The target is a NUDIX domain-containing protein from Leyella lascolaii.

Target sequence: MRITEKFAFCPVCGSCHFTTDSVKSKKCDNCGFEYFVNPASSNAAFILDNEGRLLVERRLREPAKGTLDLPGGFADAGETAEEGVIREVREETGLEITSPRYMFSLPNSYRFSGIDIPTLDLFFLCRVTDTTKLRAGDDAAECFWMAPEDIHTELFGLSSIRYGLSIFKDMIDKGKLP

Starting minibinder: GFDRAALYQKNLTFPFPPEDAAEIKEGFRRRLEASDADSADEVRRLFYRGVSEFLKKKRAREAQ

All structures here are computed, and every change in binding is a prediction rather than a measurement.

## Variant 1

Binder Lys10, in helix 1, has no steady contact with the target. What does p.Lys10Gln do?

The modelled interface improves, and this variant becomes the parent sequence. Gln10 makes no steady contact either, but binder Val51 now packs against target Leu155, so the benefit may be indirect.

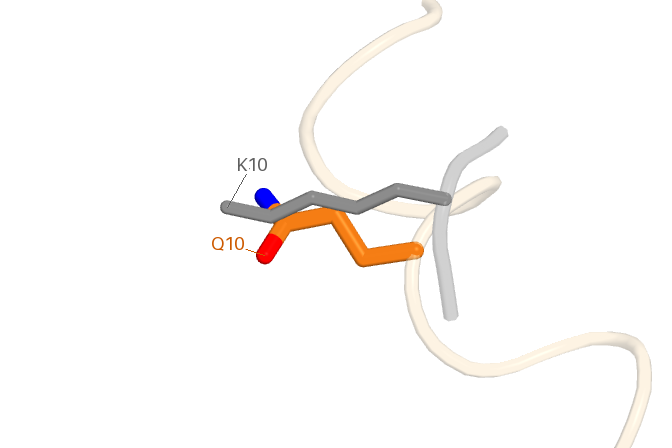
Close-up of p.Lys10Gln, with old side chains gray, new ones orange and target residues blue, though none is near enough to draw here. Only one of the repeated predictions is pictured each time, with dashes for its possible hydrogen bonds; only those that persist from model to model count as bonds in the text.

## Variant 2

In binder helix 3, Arg49 forms salt bridges with target Glu149 and Asp150, Ser52 hydrogen-bonds to Glu149's backbone and His152, and Leu55 and Arg59 contact His152 and Glu154. What follows from p.Arg49Thr/p.Ser52His/p.Leu55Lys/p.Arg59Tyr?

The modelled interface deteriorates sharply, and no reliable pose emerges. Removing two arginines from an acidic patch is a plausible cause, but the four effects cannot be separated.

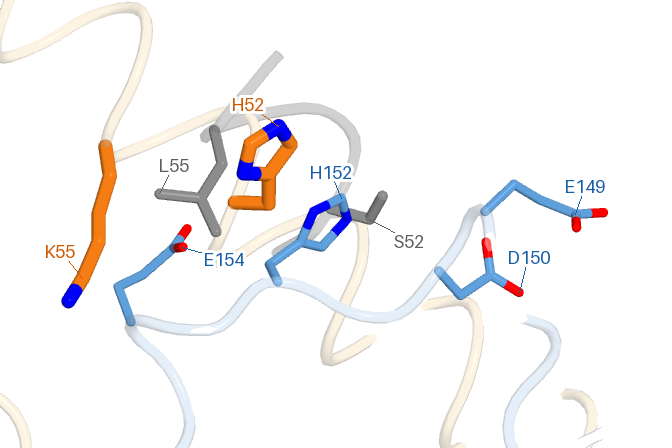
p.Ser52His and p.Leu55Lys beside target Glu149, Asp150, His152 and Glu154.

## Variant 3

Arg44, in binder helix 3, pairs with target Glu142 and lies against Phe144. How does p.Arg44Val fare?

A large deterioration follows, with the model unable to place the binder confidently. Short, uncharged valine probably can neither reach the glutamate nor cover the aromatic ring.

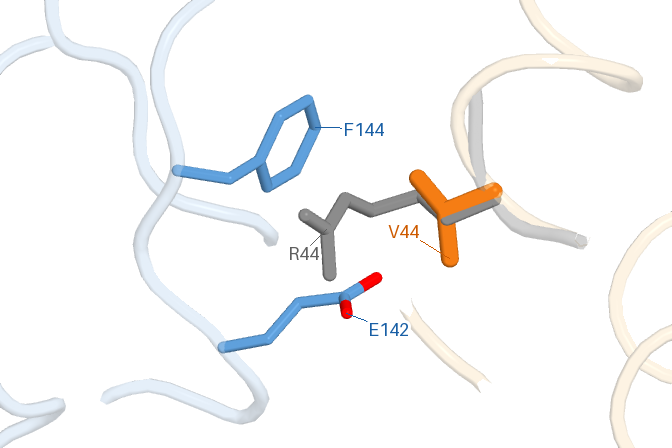
p.Arg44Val, overlaid on the parent's pose, with target Glu142 and Phe144.

## Variant 4

Binder Leu55 rests against target His152 and Glu154. What is the effect of p.Leu55Met?

The modelled interface deteriorates, and the pose becomes uncertain. Methionine is also hydrophobic, but its more flexible chain may give this patch less firm support.

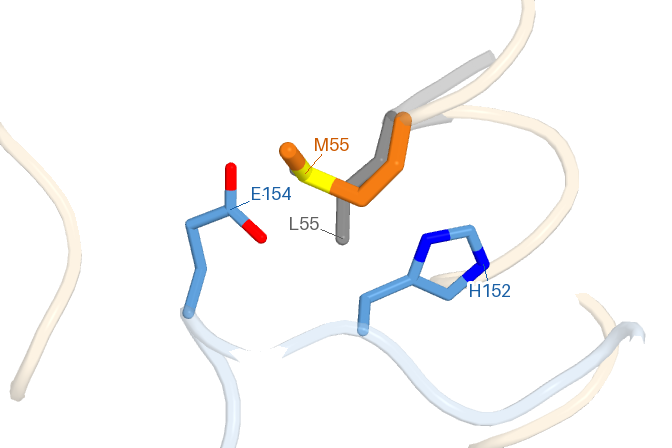
p.Leu55Met with target His152 and Glu154.

## Variant 5

Binder Tyr8, in helix 1, hydrogen-bonds to target Glu142. In helix 3, Tyr48 nestles among target Leu68, Phe144, Met146 and Leu155, while Arg44 and Arg49 supply salt bridges. What comes of p.Tyr8Arg/p.Arg44Tyr/p.Tyr48Trp/p.Arg49Tyr?

The modelled interface deteriorates greatly and has no dependable pose. Lost charge pairs and crowding by tryptophan could both contribute.

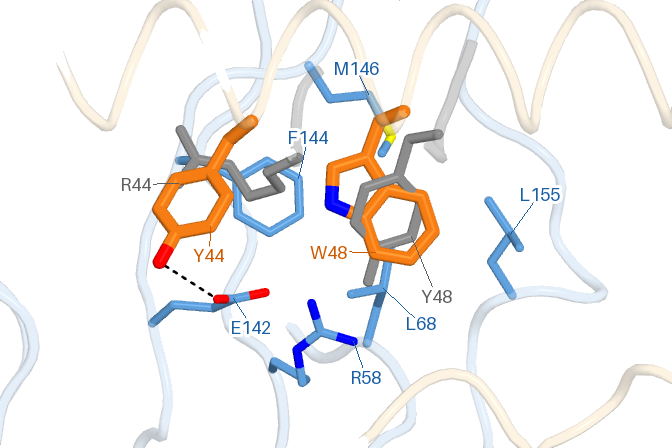
p.Tyr48Trp and p.Arg44Tyr among target Arg58, Leu68, Glu142, Phe144, Met146 and Leu155.

## Variant 6

The parent sequence still has Leu55 against target His152 and Glu154. What happens with p.Leu55Tyr?

This time the modelled interface improves, and the mutation is kept. Tyr55 packs on Glu154. Elsewhere, binder Thr13 gains a hydrogen bond to target Arg58, and binder Phe14 settles against Arg58 and Leu68. A broad, rigid ring may seat the binder better than leucine or methionine does.

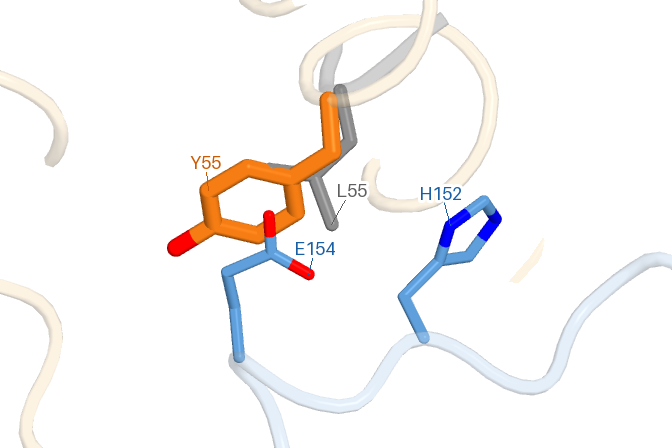
p.Leu55Tyr with target His152 and Glu154.

## Variant 7

Binder Tyr48 sits in the hydrophobic cluster of target Leu68, Phe144, Met146 and Leu155. How does the interface respond to p.Tyr48Asn?

It deteriorates severely in the model, which finds no convincing pose. A small polar amide likely leaves unfilled the space that tyrosine occupies.

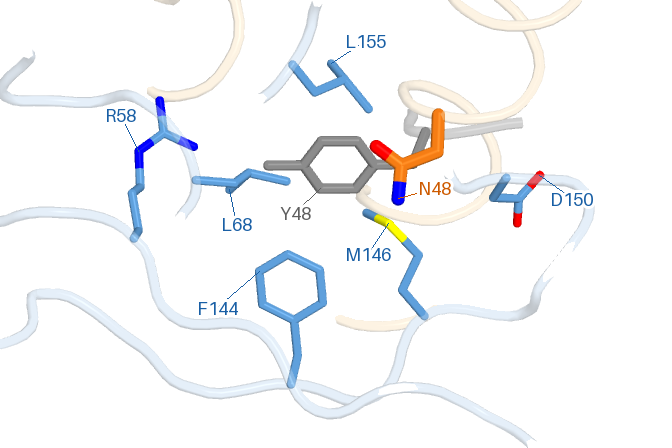
p.Tyr48Asn amid target Arg58, Leu68, Phe144, Met146, Asp150 and Leu155.

## Variant 8

Binder Leu7 (helix 1) and Arg30 (helix 2) lack steady target contacts, and Asn11 (helix 1) grazes target Arg58. Binder Arg59 hydrogen-bonds to target His152 and pairs with Glu154. What does p.Leu7Tyr/p.Asn11Leu/p.Arg30Lys/p.Arg59Glu bring?

The modelled interface improves, and all four mutations enter the parent sequence. Tyr7 packs against target Glu142 and hydrogen-bonds to it, while Glu59 keeps the His152 bond without the salt bridge. Leu11 still only grazes Arg58, and Lys30 stays clear of the target.

The backbone of binder Gln10 now bonds to target Arg58, and binder Phe14 trades target Leu68 for Gly66. Binder Ser52 loses its hydrogen bonds as Lys56 takes over the one to target Glu149's backbone. Tyr7 is a plausible contributor, but no mutation can be credited individually.

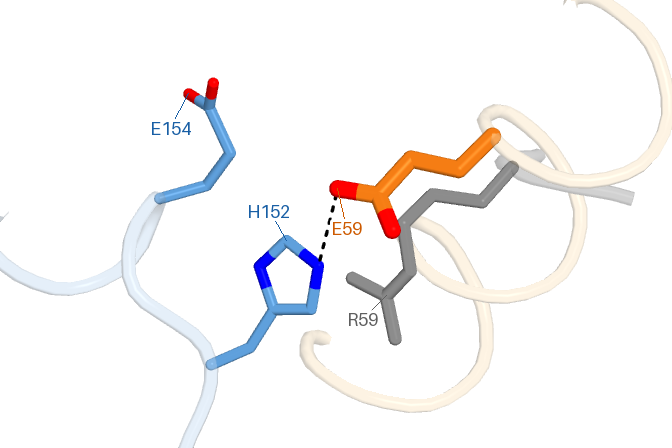
p.Arg59Glu with target His152 and Glu154.

## Variant 9

Binder Tyr48 still contacts target Leu68, Phe144, Met146 and Leu155. What is the result of p.Tyr48Phe, which removes its hydroxyl?

The modelled interface deteriorates sharply, although Phe48 touches the same four residues. Binder Phe14 shifts from target Gly66 to Leu68, Ser52 regains its bond to target Glu149's backbone, and binder Glu59 comes near the like-charged target Glu154. The hydroxyl may help position the binder, but these contacts do not explain so large a loss.

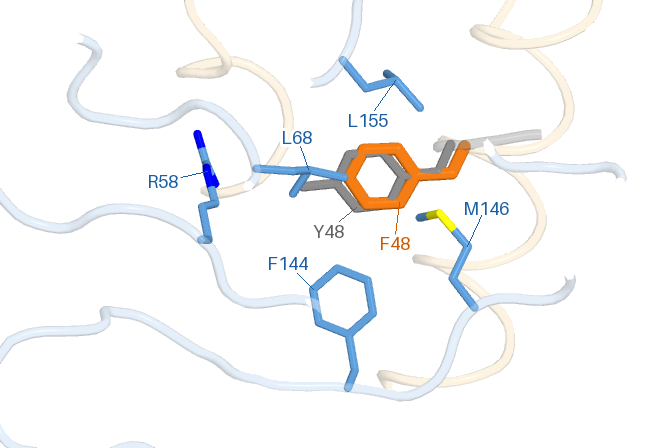
p.Tyr48Phe among target Arg58, Leu68, Phe144, Met146 and Leu155.

## Variant 10

Binder Glu59 hydrogen-bonds to target His152. Where does p.Glu59Val lead?

The modelled interface deteriorates. Val59 has no steady target contact, which suggests that this position needs the reach and hydrogen bonding that both arginine and glutamate offer.

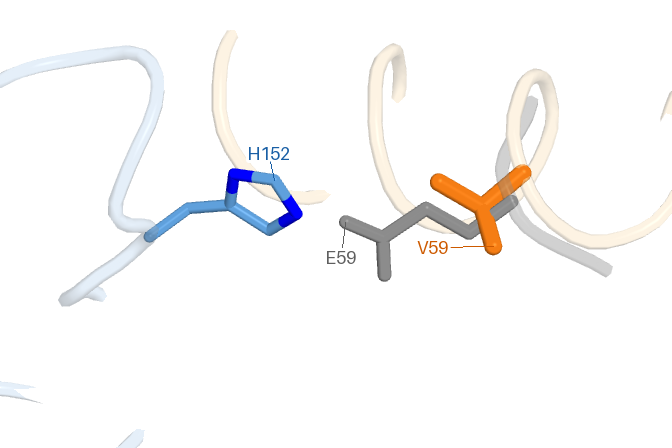
p.Glu59Val beside target His152.

## Variant 11

In the binder loop after helix 1, Phe14 contacts target Arg58, Gly66, Thr67 and Leu155, and Pro15 lies on Gly66 and Thr67. Binder Leu11 brushes Arg58, and Tyr55 meets target His152 and Glu154. How does p.Leu11Met/p.Phe14Leu/p.Pro15Phe/p.Tyr55Leu perform?

The deterioration is large, leaving no trustworthy modelled pose. Losing two aromatic contacts and the proline's rigidity may all matter, in unknown proportions.

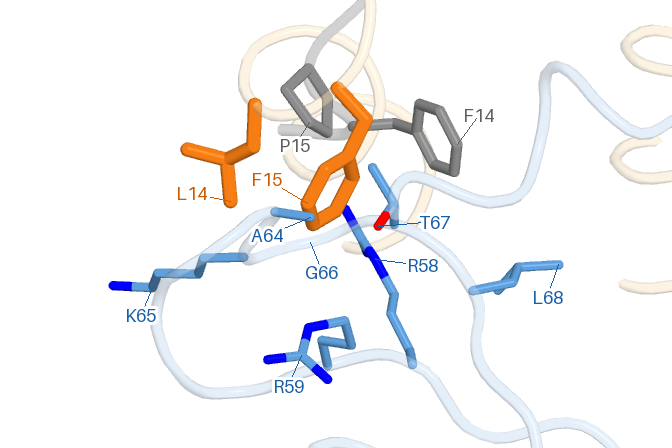
p.Phe14Leu and p.Pro15Phe, overlaid on the parent's pose, near target Arg58 and Ala64 through Leu68.

## Variant 12

Lys25, in binder helix 2, has no steady target contact. What does p.Lys25Arg do?

The modelled interface is essentially unchanged, so the parent sequence stays. Arg25 also makes no steady contact, and it preserves the charge.

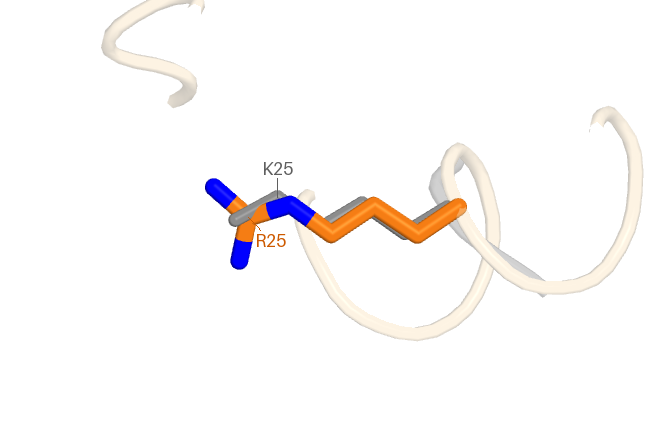
p.Lys25Arg, with no target residue near enough to draw.

## Variant 13

Arg45, in binder helix 3, forms a salt bridge with target Asp150. What follows from p.Arg45Lys?

Little changes in the quality of the modelled interface, and the mutation is not kept. Lys45 only skims Asp150. That bridge seems dispensable, perhaps because binder Arg49 also pairs with this aspartate.

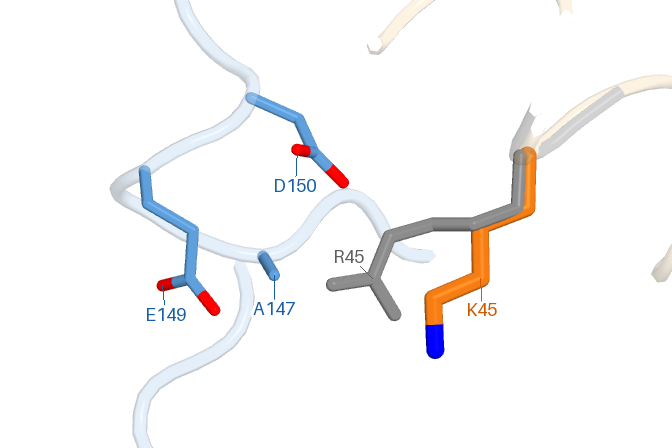
p.Arg45Lys near target Ala147, Glu149 and Asp150.

## Variant 14

Val51, in binder helix 3, packs against target Leu155. How does p.Val51Ala fare?

The modelled interface improves, giving a new parent sequence. Ala51 makes only glancing contact with Leu155, and binder Tyr48 loses its contact there, but binder Phe14 regains target Leu68. The smaller, helix-favoring alanine may let the neighboring rings settle more comfortably.

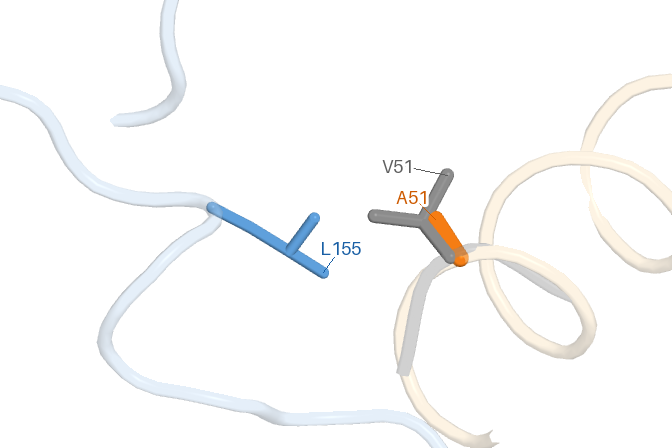
p.Val51Ala beside target Leu155.

## Variant 15

Lys56, in binder helix 3, hydrogen-bonds to the backbone of target Glu149. What is the effect of p.Lys56Ala?

The modelled interface holds about level, and the parent sequence keeps its lysine. Ala56 merely brushes target His152. The lost bond apparently adds little, perhaps because water competes for it.

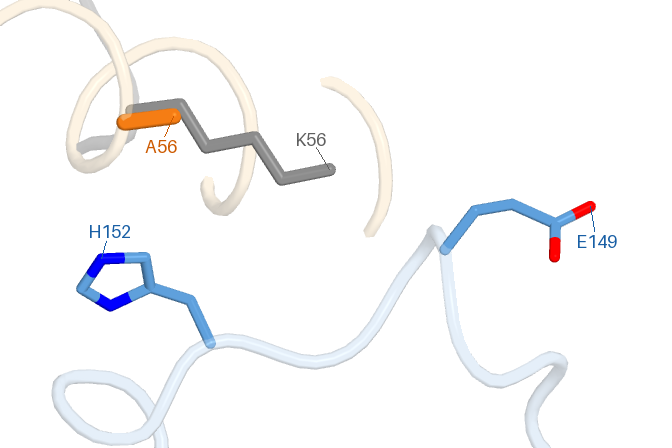
p.Lys56Ala with target Glu149 and His152.

## Variant 16

Binder Arg44 and Arg49 pair with target Glu142 and Asp150, respectively. Tyr48 contacts target Leu68, Phe144 and Met146, and Tyr55 covers His152 and Glu154. What comes of p.Arg44Asn/p.Tyr48Arg/p.Arg49Met/p.Tyr55Glu?

The modelled interface deteriorates drastically, and the binder cannot be placed with confidence. Likely causes, inseparable here, are the lost salt bridges, a charge in the hydrophobic cluster and an acid beside Glu154.

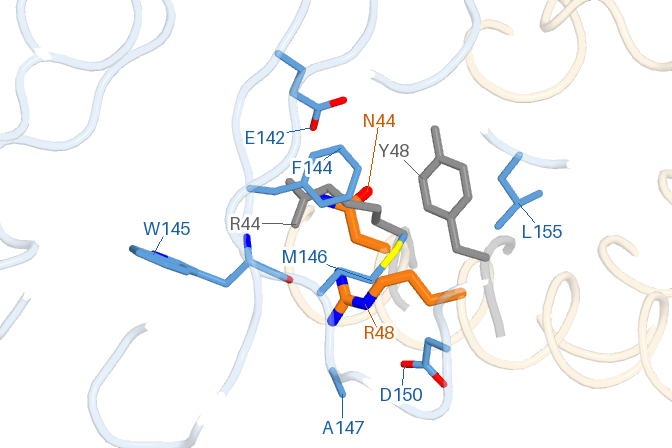
p.Tyr48Arg and p.Arg44Asn, overlaid on the parent's pose, near target Glu142, Phe144, Met146, Asp150 and Leu155.

## Variant 17

Binder Phe14 spans target Arg58, Gly66, Thr67, Leu68 and Leu155. What happens with p.Phe14Ala?

The modelled interface deteriorates. Ala14 just grazes Gly66, and binder Thr13 loses its bond to Arg58. Binder Gln10 now engages Arg58 through its side chain instead of its backbone, and Tyr48 regains target Leu155, but these adjustments apparently cannot replace the ring's broad contact.

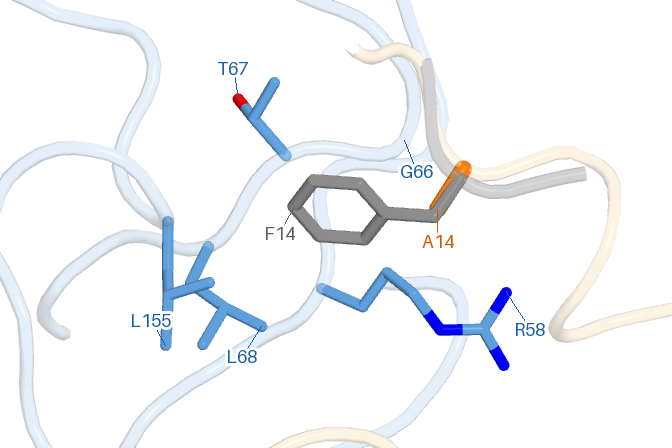
p.Phe14Ala among target Arg58, Gly66, Thr67, Leu68 and Leu155.

## What the predictions favor

The best design is variant 14, which carries p.Leu7Tyr/p.Lys10Gln/p.Asn11Leu/p.Arg30Lys/p.Val51Ala/p.Leu55Tyr/p.Arg59Glu. Its interface is confidently modelled and is predicted to be far better than the starting one.

Final sequence: GFDRAAYYQQLLTFPFPPEDAAEIKEGFRKRLEASDADSADEVRRLFYRGASEFYKKKEAREAQ

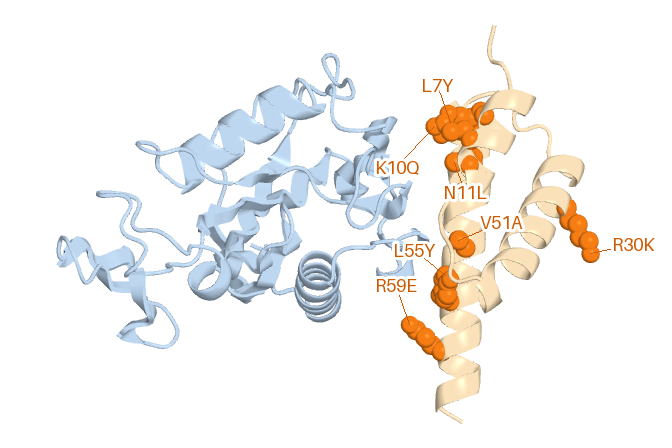
The whole final complex, with the target pale blue, the binder pale orange and side chains that differ from the start as orange spheres.

The predictions favor two aromatic anchors on the binder: Tyr48 against target Leu68, Phe144 and Met146, and Phe14 across the neighboring surface from Arg58 to Leu68 and Leu155. Position 48 is especially strict, since even phenylalanine does far worse. Between contacts like these, small can be useful, with alanine preferred to valine at binder position 51.

Along helix 3, they favor Arg44 reaching target Glu142 and Phe144, Tyr55 lying over His152 and Glu154, and a long polar side chain at 59 bonding to His152. Binder Arg49, paired with target Asp150, looks worth keeping, as do Tyr7 at Glu142 and Pro15 at Gly66 and Thr67, though these are only ever changed alongside other residues. Binder Gln10 is favored over lysine, and its backbone joins Thr13 in bonding to target Arg58.

Binder positions 25, 45 and 56 tolerate the substitutions tried. The predictions argue against shrinking either aromatic anchor, putting valine at 44 or 59 or methionine at 55, and replacing several of the main contact residues at once.